The chemical problem at this site on the phage gp6-like head-tail connector protein from Sphingomonas was to cover a greasy patch while accommodating its polar surroundings. Leucines, phenylalanines and prolines lay among serines and acidic residues, and burying polar groups without partners costs energy. All structures and binding effects described here came from computation, not experiment.

The target sequence was: MAEIVSLATAREWLKVDDEISDSLLQSLISTAVQFVADYMERPLTGERGWPDGQLPPPVVHGIRVALIDLFNNPEDPFSNLTALTALVGPYSRPSVG

The starting design, an 82-residue minibinder, was: SRPFEELRQAVIRVFKREFPGDPEYVEKVKRVVLNPDVKLGQIQLIVWRAAKGMSLSGKLELARHFSKFLTEKEVKDVLRLN

A model of the two together, with the target as the first chain:
């Protein structure tokens, strides 16, 4: 999960330096990645997902949108999914069983 | 889990006590924390953001609950007790 988004990349996306700890930031990354996976109704990694680091760019941007939304609106996250839907919608297919 | 439910309730209780002047904020936090699908990371972030304005007493109360899930260092990081 964390391998999809490095701590350094997340810090750049959120425009934070050392204010937030690595452990908390890792927890937020995992939360955002899981939210996107659940929203798309498919796994992002592992045997049934994309290989690590090979997500389609729009899916990576969807994770960025989700992480920023979570960080900036922790009390009301994911209340507007228009941008996320536009980015990941074309890739949001159930895994073939 | 019983410890996670206790953490969720402790967050609501502490936030009501620590931020009485902002009931809309506290209600938003309560709504997220009471969501059955809430993740530990969301709770950590909410507390980490609020800890800047939180009394030591509130932080220590939450620390007791977070310690069931986090290391001592992680608890101190979330509650800004370093």
């Amino acid at each position: 999960m964390a391998e999809i988004v490095s701590l350094a990349t997340a810090r750049e996306w959120l425009k934070v330096d050392d204010e937030i700890s690595d452990s908390l930031l890792q927890s937020l990354i995992s939360t955002a990645v899981q939210f996107v996976a659940d929203y798309m109704e498919r796994p992002l990694t592992g045997e049934r997902g994309w290989p690590d680091g090979q997500l389609p760019p729009p899916v990576v941007h969807g994770i960025r949108v989700a992480l920023i939304d979570l960080f900036n609106n922790p009390e009301d996250p994911f209340s507007n999914l228009t941008a996320l839907t536009a980015l990941v919608g074309p890739y949001s297919r159930p895994s073939v069983g | 889990s019983r410890p996670f439910e206790e953490l969720r309730q402790a967050v609501i209780r502490v936030f009501k006590r620590e931020f009485p002047g902002d009931p809309e904020y506290v209600e938003k936090v309560k709504r997220v924390v009471l969501n059955p699908d809430v993740k530990l990371g969301q709770i950590q972030l909410i507390v980490w953001r609020a800890a800047k304005g939180m009394s030591l007493s509130g932080k220590l109360e939450l620390a007791r609950h977070f310690s069931k899930f986090l290391t001592e260092k992680e608890v101190k990081d979330v509650l800004r007790l370093n």

Each trial changed the best design so far and was judged against it. Residues belong to the binder unless marked as the target's.

## Trial 1: V32A

V32, in helix 2, rested against target E75. What V32A did to predicted binding was strengthen it, and the change was kept. Alanine still touched target E75, which I46 now reached too. Q42 gained a hydrogen bond to the backbone of target P74, while L45 left target L70. The smaller side chain may have let this target loop settle closer.

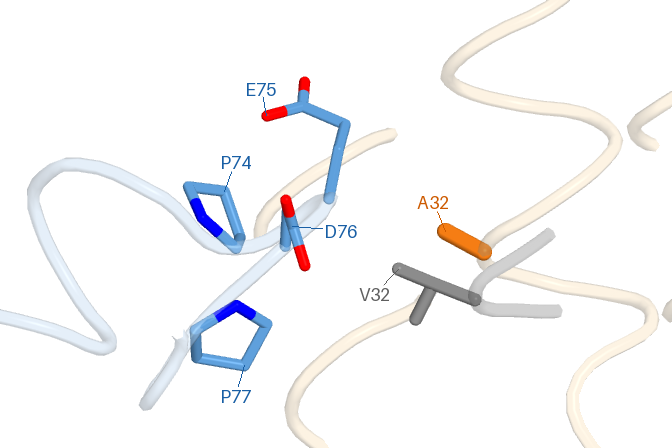
V32A is shown with target P74, E75, D76 and P77, the old side chain in gray, the new in orange and target residues in blue. These views use one predicted model apiece and draw its polar contacts as dashes; only those that persist from model to model count as bonds in the text.

## Trial 2: Q44E

Q44, in helix 3, touched target L24 and hydrogen-bonded to target S27. If I had to sum up the prediction for Q44E in a word, it'd be neutral. Glutamate kept the leucine contact but lost the bond, while L45 regained target L70, perhaps in compensation. Glutamine stayed.

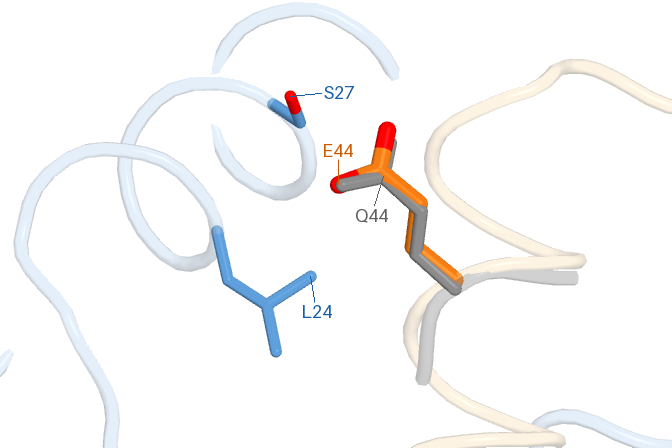
Q44E is shown with target L24 and S27.

## Trial 3: E74S

E74, in helix 5, lay against target S23. Here's what E74S did to this binder: it sharply lowered predicted affinity. The variant could not be placed reliably on the target and was dropped. The modest original contact did not explain so large an effect.

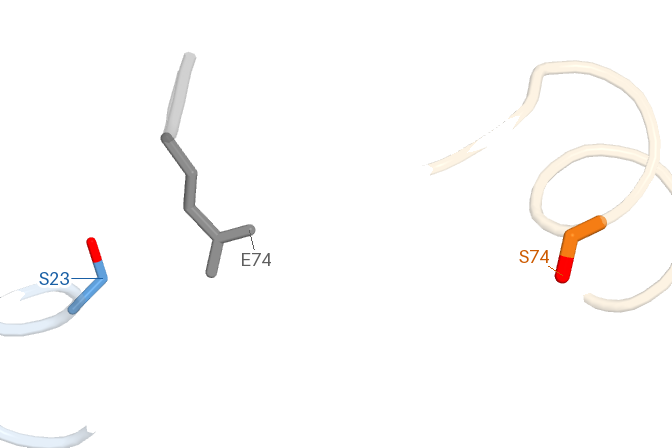
The E74S variant is laid onto the earlier design's pose, beside target S23.

## Trial 4: Q42M

Q42, in helix 3, touched target L70 and hydrogen-bonded to the backbone of target P74. What Q42M did to modelled binding was weaken it, so glutamine remained. Methionine touched both residues but could not donate that bond, a likely reason for the decline. Q44's bond to target S27 and K39's contact with target T31 also disappeared, although W48 gained interactions with target E19 and F71.

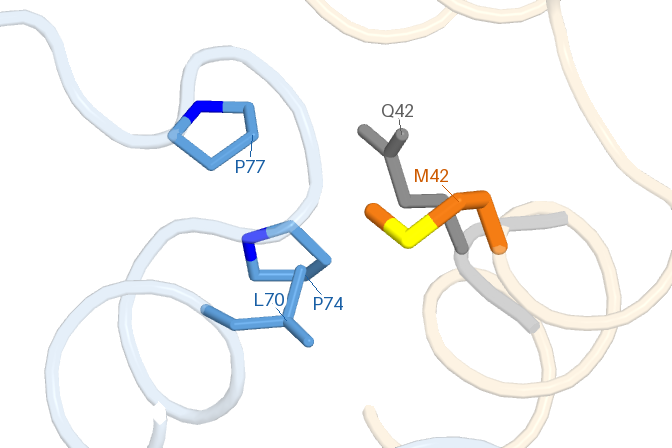
Q42M is shown with target L70, P74 and P77.

## Trial 5: P3D

P3, in helix 1, had no lasting contact with the target. In a word, the predicted effect of P3D was neutral. Aspartate found no partner either, probably because it sat away from the interface, and it was not adopted.

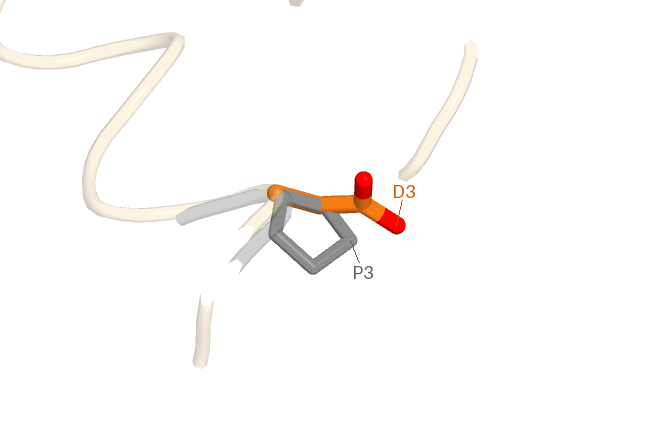
P3D is shown, with no target residue near enough to draw.

## Trial 6: R2E

R2E reversed the charge of another helix 1 residue without a regular target partner. Here's what it did: it left computed affinity about the same. Glutamate also stayed clear of the target, and a new hydrogen bond from D77 to target S23 brought no evident benefit. Arginine stayed.

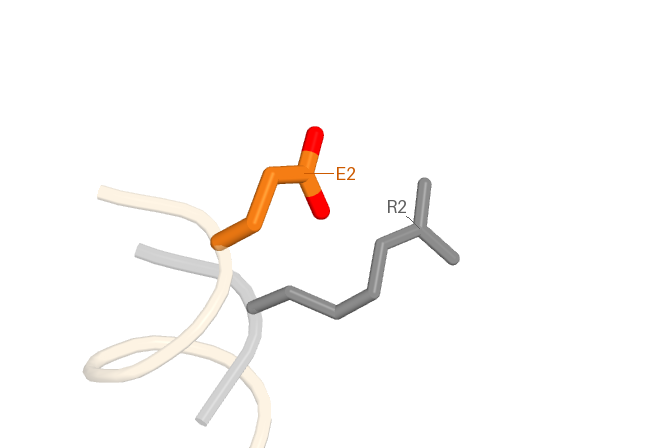
R2E is shown, with the target too distant to draw.

## Trial 7: K28Y

K28, in helix 2, leaned on target E75. What K28Y did to predicted binding was leave it much as it was, so lysine remained. Tyrosine kept that contact and hydrogen-bonded to target N73, while Q42 reached target P77 and D77 bonded to target S23. Such gains need not add affinity, since new hydrogen bonds often just replace bonds to water.

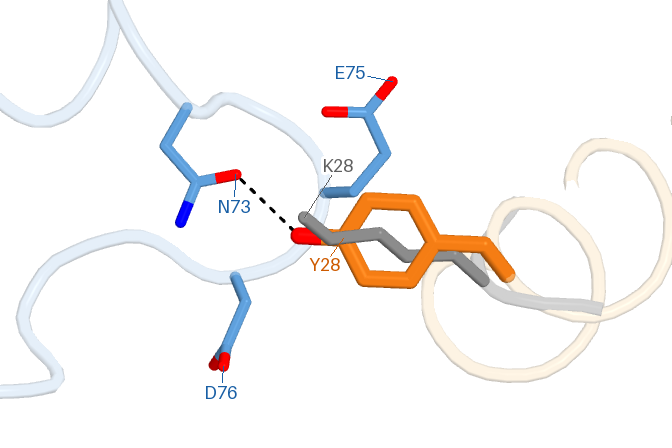
K28Y is shown with target N73, E75 and D76.

## Trial 8: K28D

K28D put a negative charge where lysine met target E75. My word for this prediction would be neutral, and the change was set aside. Aspartate still touched target E75, though I46 no longer did, and Q42 reached target P77. Tolerance of the reversal suggested that lysine's charge contributed little.

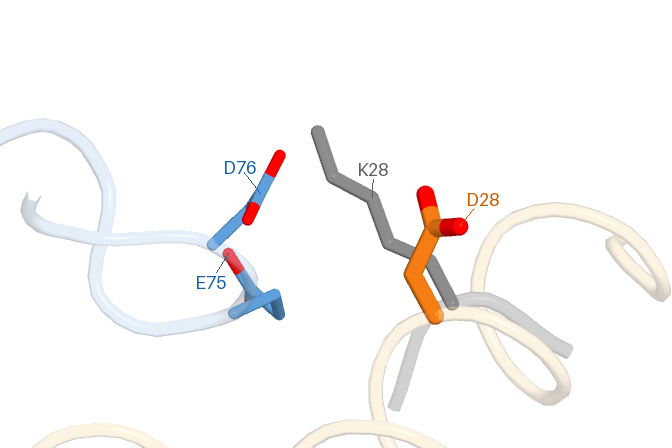
K28D is shown with target E75 and D76.

## Trial 9: Y25H

Y25, in helix 2, only grazed target E75. Here's what Y25H did to this binder: it raised predicted affinity, and it joined V32A in the best design so far. Histidine had no consistent target contact in this model. Elsewhere, D77 bonded to target S23 as E74 lost touch with it. These contacts did not clearly explain the gain.

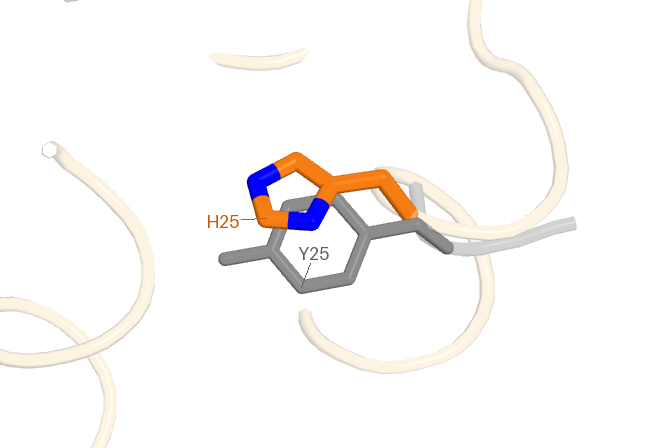
Y25H is shown with the old binder laid onto the new pose and no target residue near enough to draw.

## Trial 10: W48E

W48, in helix 3, covered target E19, I20 and L24. What W48E did to computed binding was weaken it greatly, and tryptophan stayed. No trustworthy bound arrangement emerged. The change presumably removed a broad nonpolar cover while bringing negative charge close to target E19.

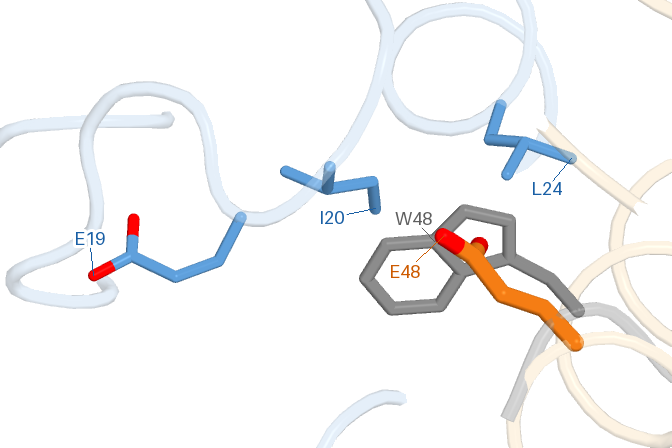
W48E is shown with target E19, I20 and L24.

## Trial 11: K39Y

K39, in the loop before helix 3, touched target T31. If I had to sum up the prediction for K39Y in a word, it'd be better, and by a wide margin. Tyrosine lay across target T31, Q34 and F35 and hydrogen-bonded to target D38. Its ring and hydroxyl seemed to suit this partly greasy, partly acidic surface. The change was carried forward.

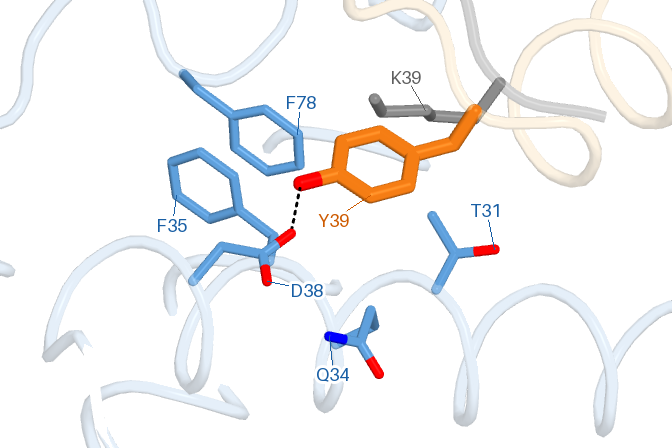
K39Y is shown with target T31, Q34, F35, D38 and F78.

## Trial 12: Y39M

Y39M replaced the tyrosine that spanned target T31, Q34 and F35 and bonded to target D38. Here's what it did: it lowered predicted affinity, so tyrosine remained. Methionine preserved the packing but not the bond, suggesting that the hydroxyl mattered. Target E75 also lost its contact with I46 and a hydrogen bond that H25 had by now formed in the best design so far.

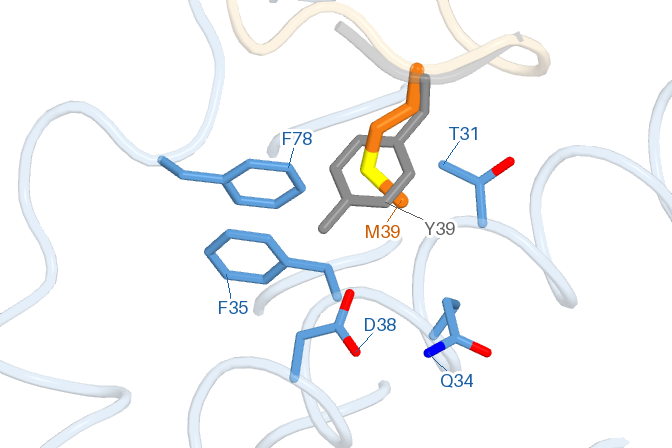
Y39M is shown with target T31, Q34, F35, D38 and F78.

## Trial 13: Q44E

Q44E was tried again, in a design where Q44 still hydrogen-bonded to target S27. What it did to modelled binding was leave it essentially as it was. This time glutamate kept the bond, as a serine hydroxyl can pair with either an amide or a carboxylate. Glutamine was retained.

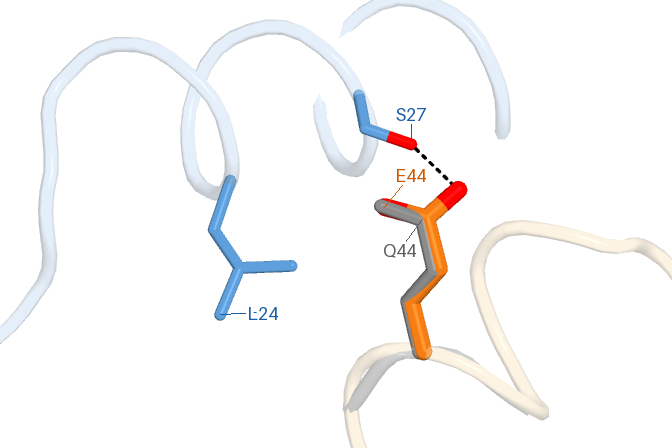
Q44E is shown in this later design with target L24 and S27.

## Trial 14: K28N

K28 still rested against target E75. Summed up in a word, the prediction for K28N was neutral. Asparagine only brushed that glutamate, further evidence that this contact probably counted for little. Lysine stayed.

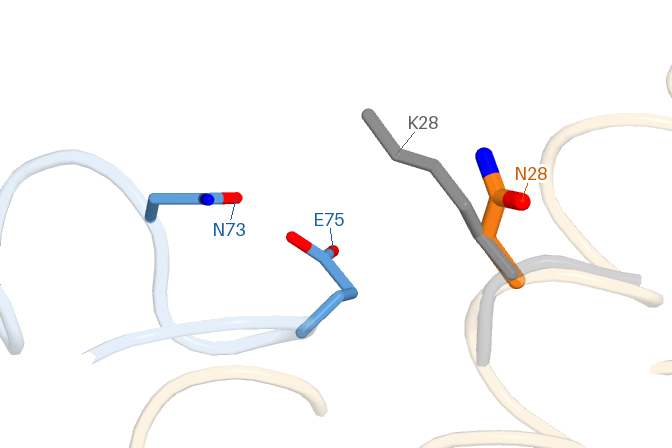
K28N is shown with target N73 and E75.

## Trial 15: Y39L

Y39L put a branched, nonpolar side chain where tyrosine met target T31, Q34, F35 and D38. Here's what it did: it cut predicted affinity steeply, and it was discarded. Leucine reached only target T31. It apparently lacked both tyrosine's hydrogen bond and the reach that methionine had preserved.

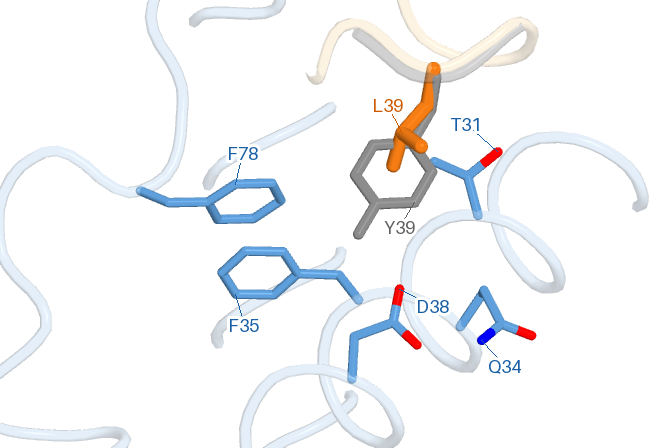
Y39L is shown with target T31, Q34, F35, D38 and F78.

## Trial 16: Q42M

Q42 now touched target L70 and P77 while bonding to the backbone of target P74. What Q42M did to predicted binding here was weaken it severely, so glutamine stayed. Methionine kept the packing, but the backbone bond vanished, as did H25's bond to target E75. Both trials at this position pointed to a need for a hydrogen-bond donor.

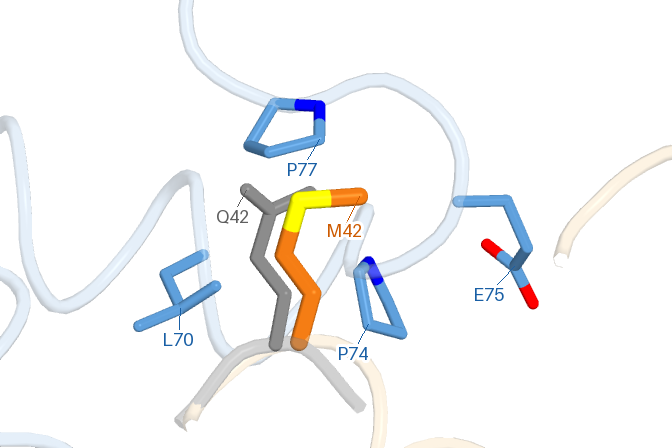
Q42M is shown with target L70, P74, E75 and P77.

## Trial 17: G41Y

G41, in helix 3, made only glancing contact with target L28 and T31. In a word, G41Y was predicted to be worse, and greatly so. Tyrosine met target S27, L28, T31 and L70, and N35, V38 and W48 gained contacts too. However, H25 and K28 lost target E75, and Y39 lost target T31. Bulk at such a close approach probably shifted the binder, and glycine was kept.

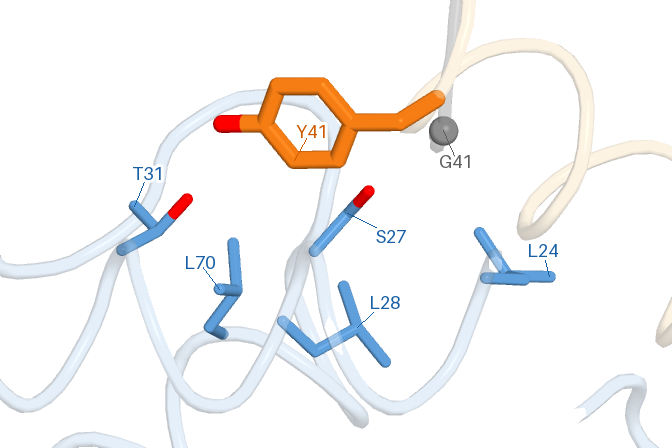
G41Y is shown with target L24, S27, L28, T31 and L70, the old binder laid onto the new pose.

## Trial 18: W48M

W48M put a slimmer nonpolar side chain where tryptophan covered target E19, I20 and L24. Here's what it did: it lowered computed affinity, so tryptophan remained. Methionine touched only target L24, and H25 lost its bond to target E75, although Y39 reached target F78. Methionine cost less than glutamate had, suggesting that both greasiness and breadth mattered.

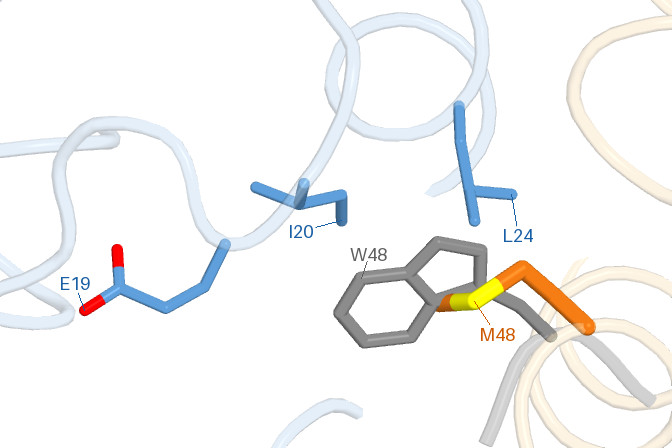
W48M is shown with target E19, I20 and L24.

## The best design and its lessons

The best design overall carried V32A, Y25H and K39Y. It was predicted to bind far better than the start, with a confidently modelled interface.

Its sequence was: SRPFEELRQAVIRVFKREFPGDPEHVEKVKRAVLNPDVYLGQIQLIVWRAAKGMSLSGKLELARHFSKFLTEKEVKDVLRLN

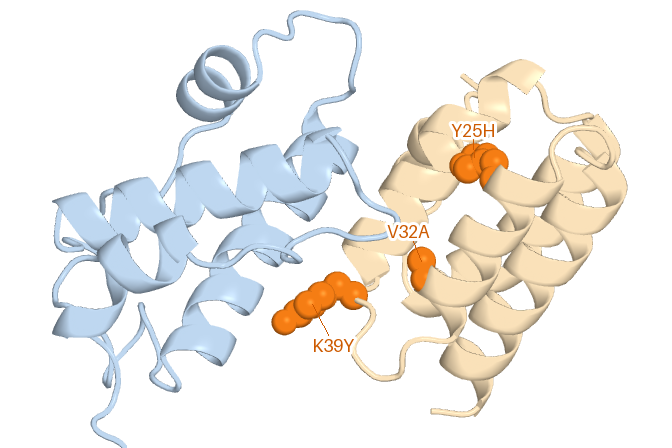
The whole final complex is shown with the target in pale blue, the binder in pale orange and side chains that differ from the start as orange spheres.

The predictions favored an interface built on helix 3, with a broad aromatic at 48 over target E19, I20 and L24, a hydrogen-bond donor at 42 for the backbone of target P74, and tiny glycine at 41. In the adjoining loop they favored tyrosine at 39, which could lie along the target helix and bond to target D38. L45 and I46 supplied nonpolar packing around target P74, R49 bonded to the backbone of target F71, and D77 bonded to target S21 and S23, though these binder positions were never varied.

Near target E75, the models preferred alanine to valine at 32 and histidine to tyrosine at 25, while positions 2, 3, 28 and 44 tolerated every change tried. They disfavored serine at 74 for unclear reasons. Above all, the predictions argued against adding bulk at 41, trading the ring at 48 for a smaller or acidic side chain, and replacing the hydrogen-bonding groups at 39 and 42 with purely nonpolar ones.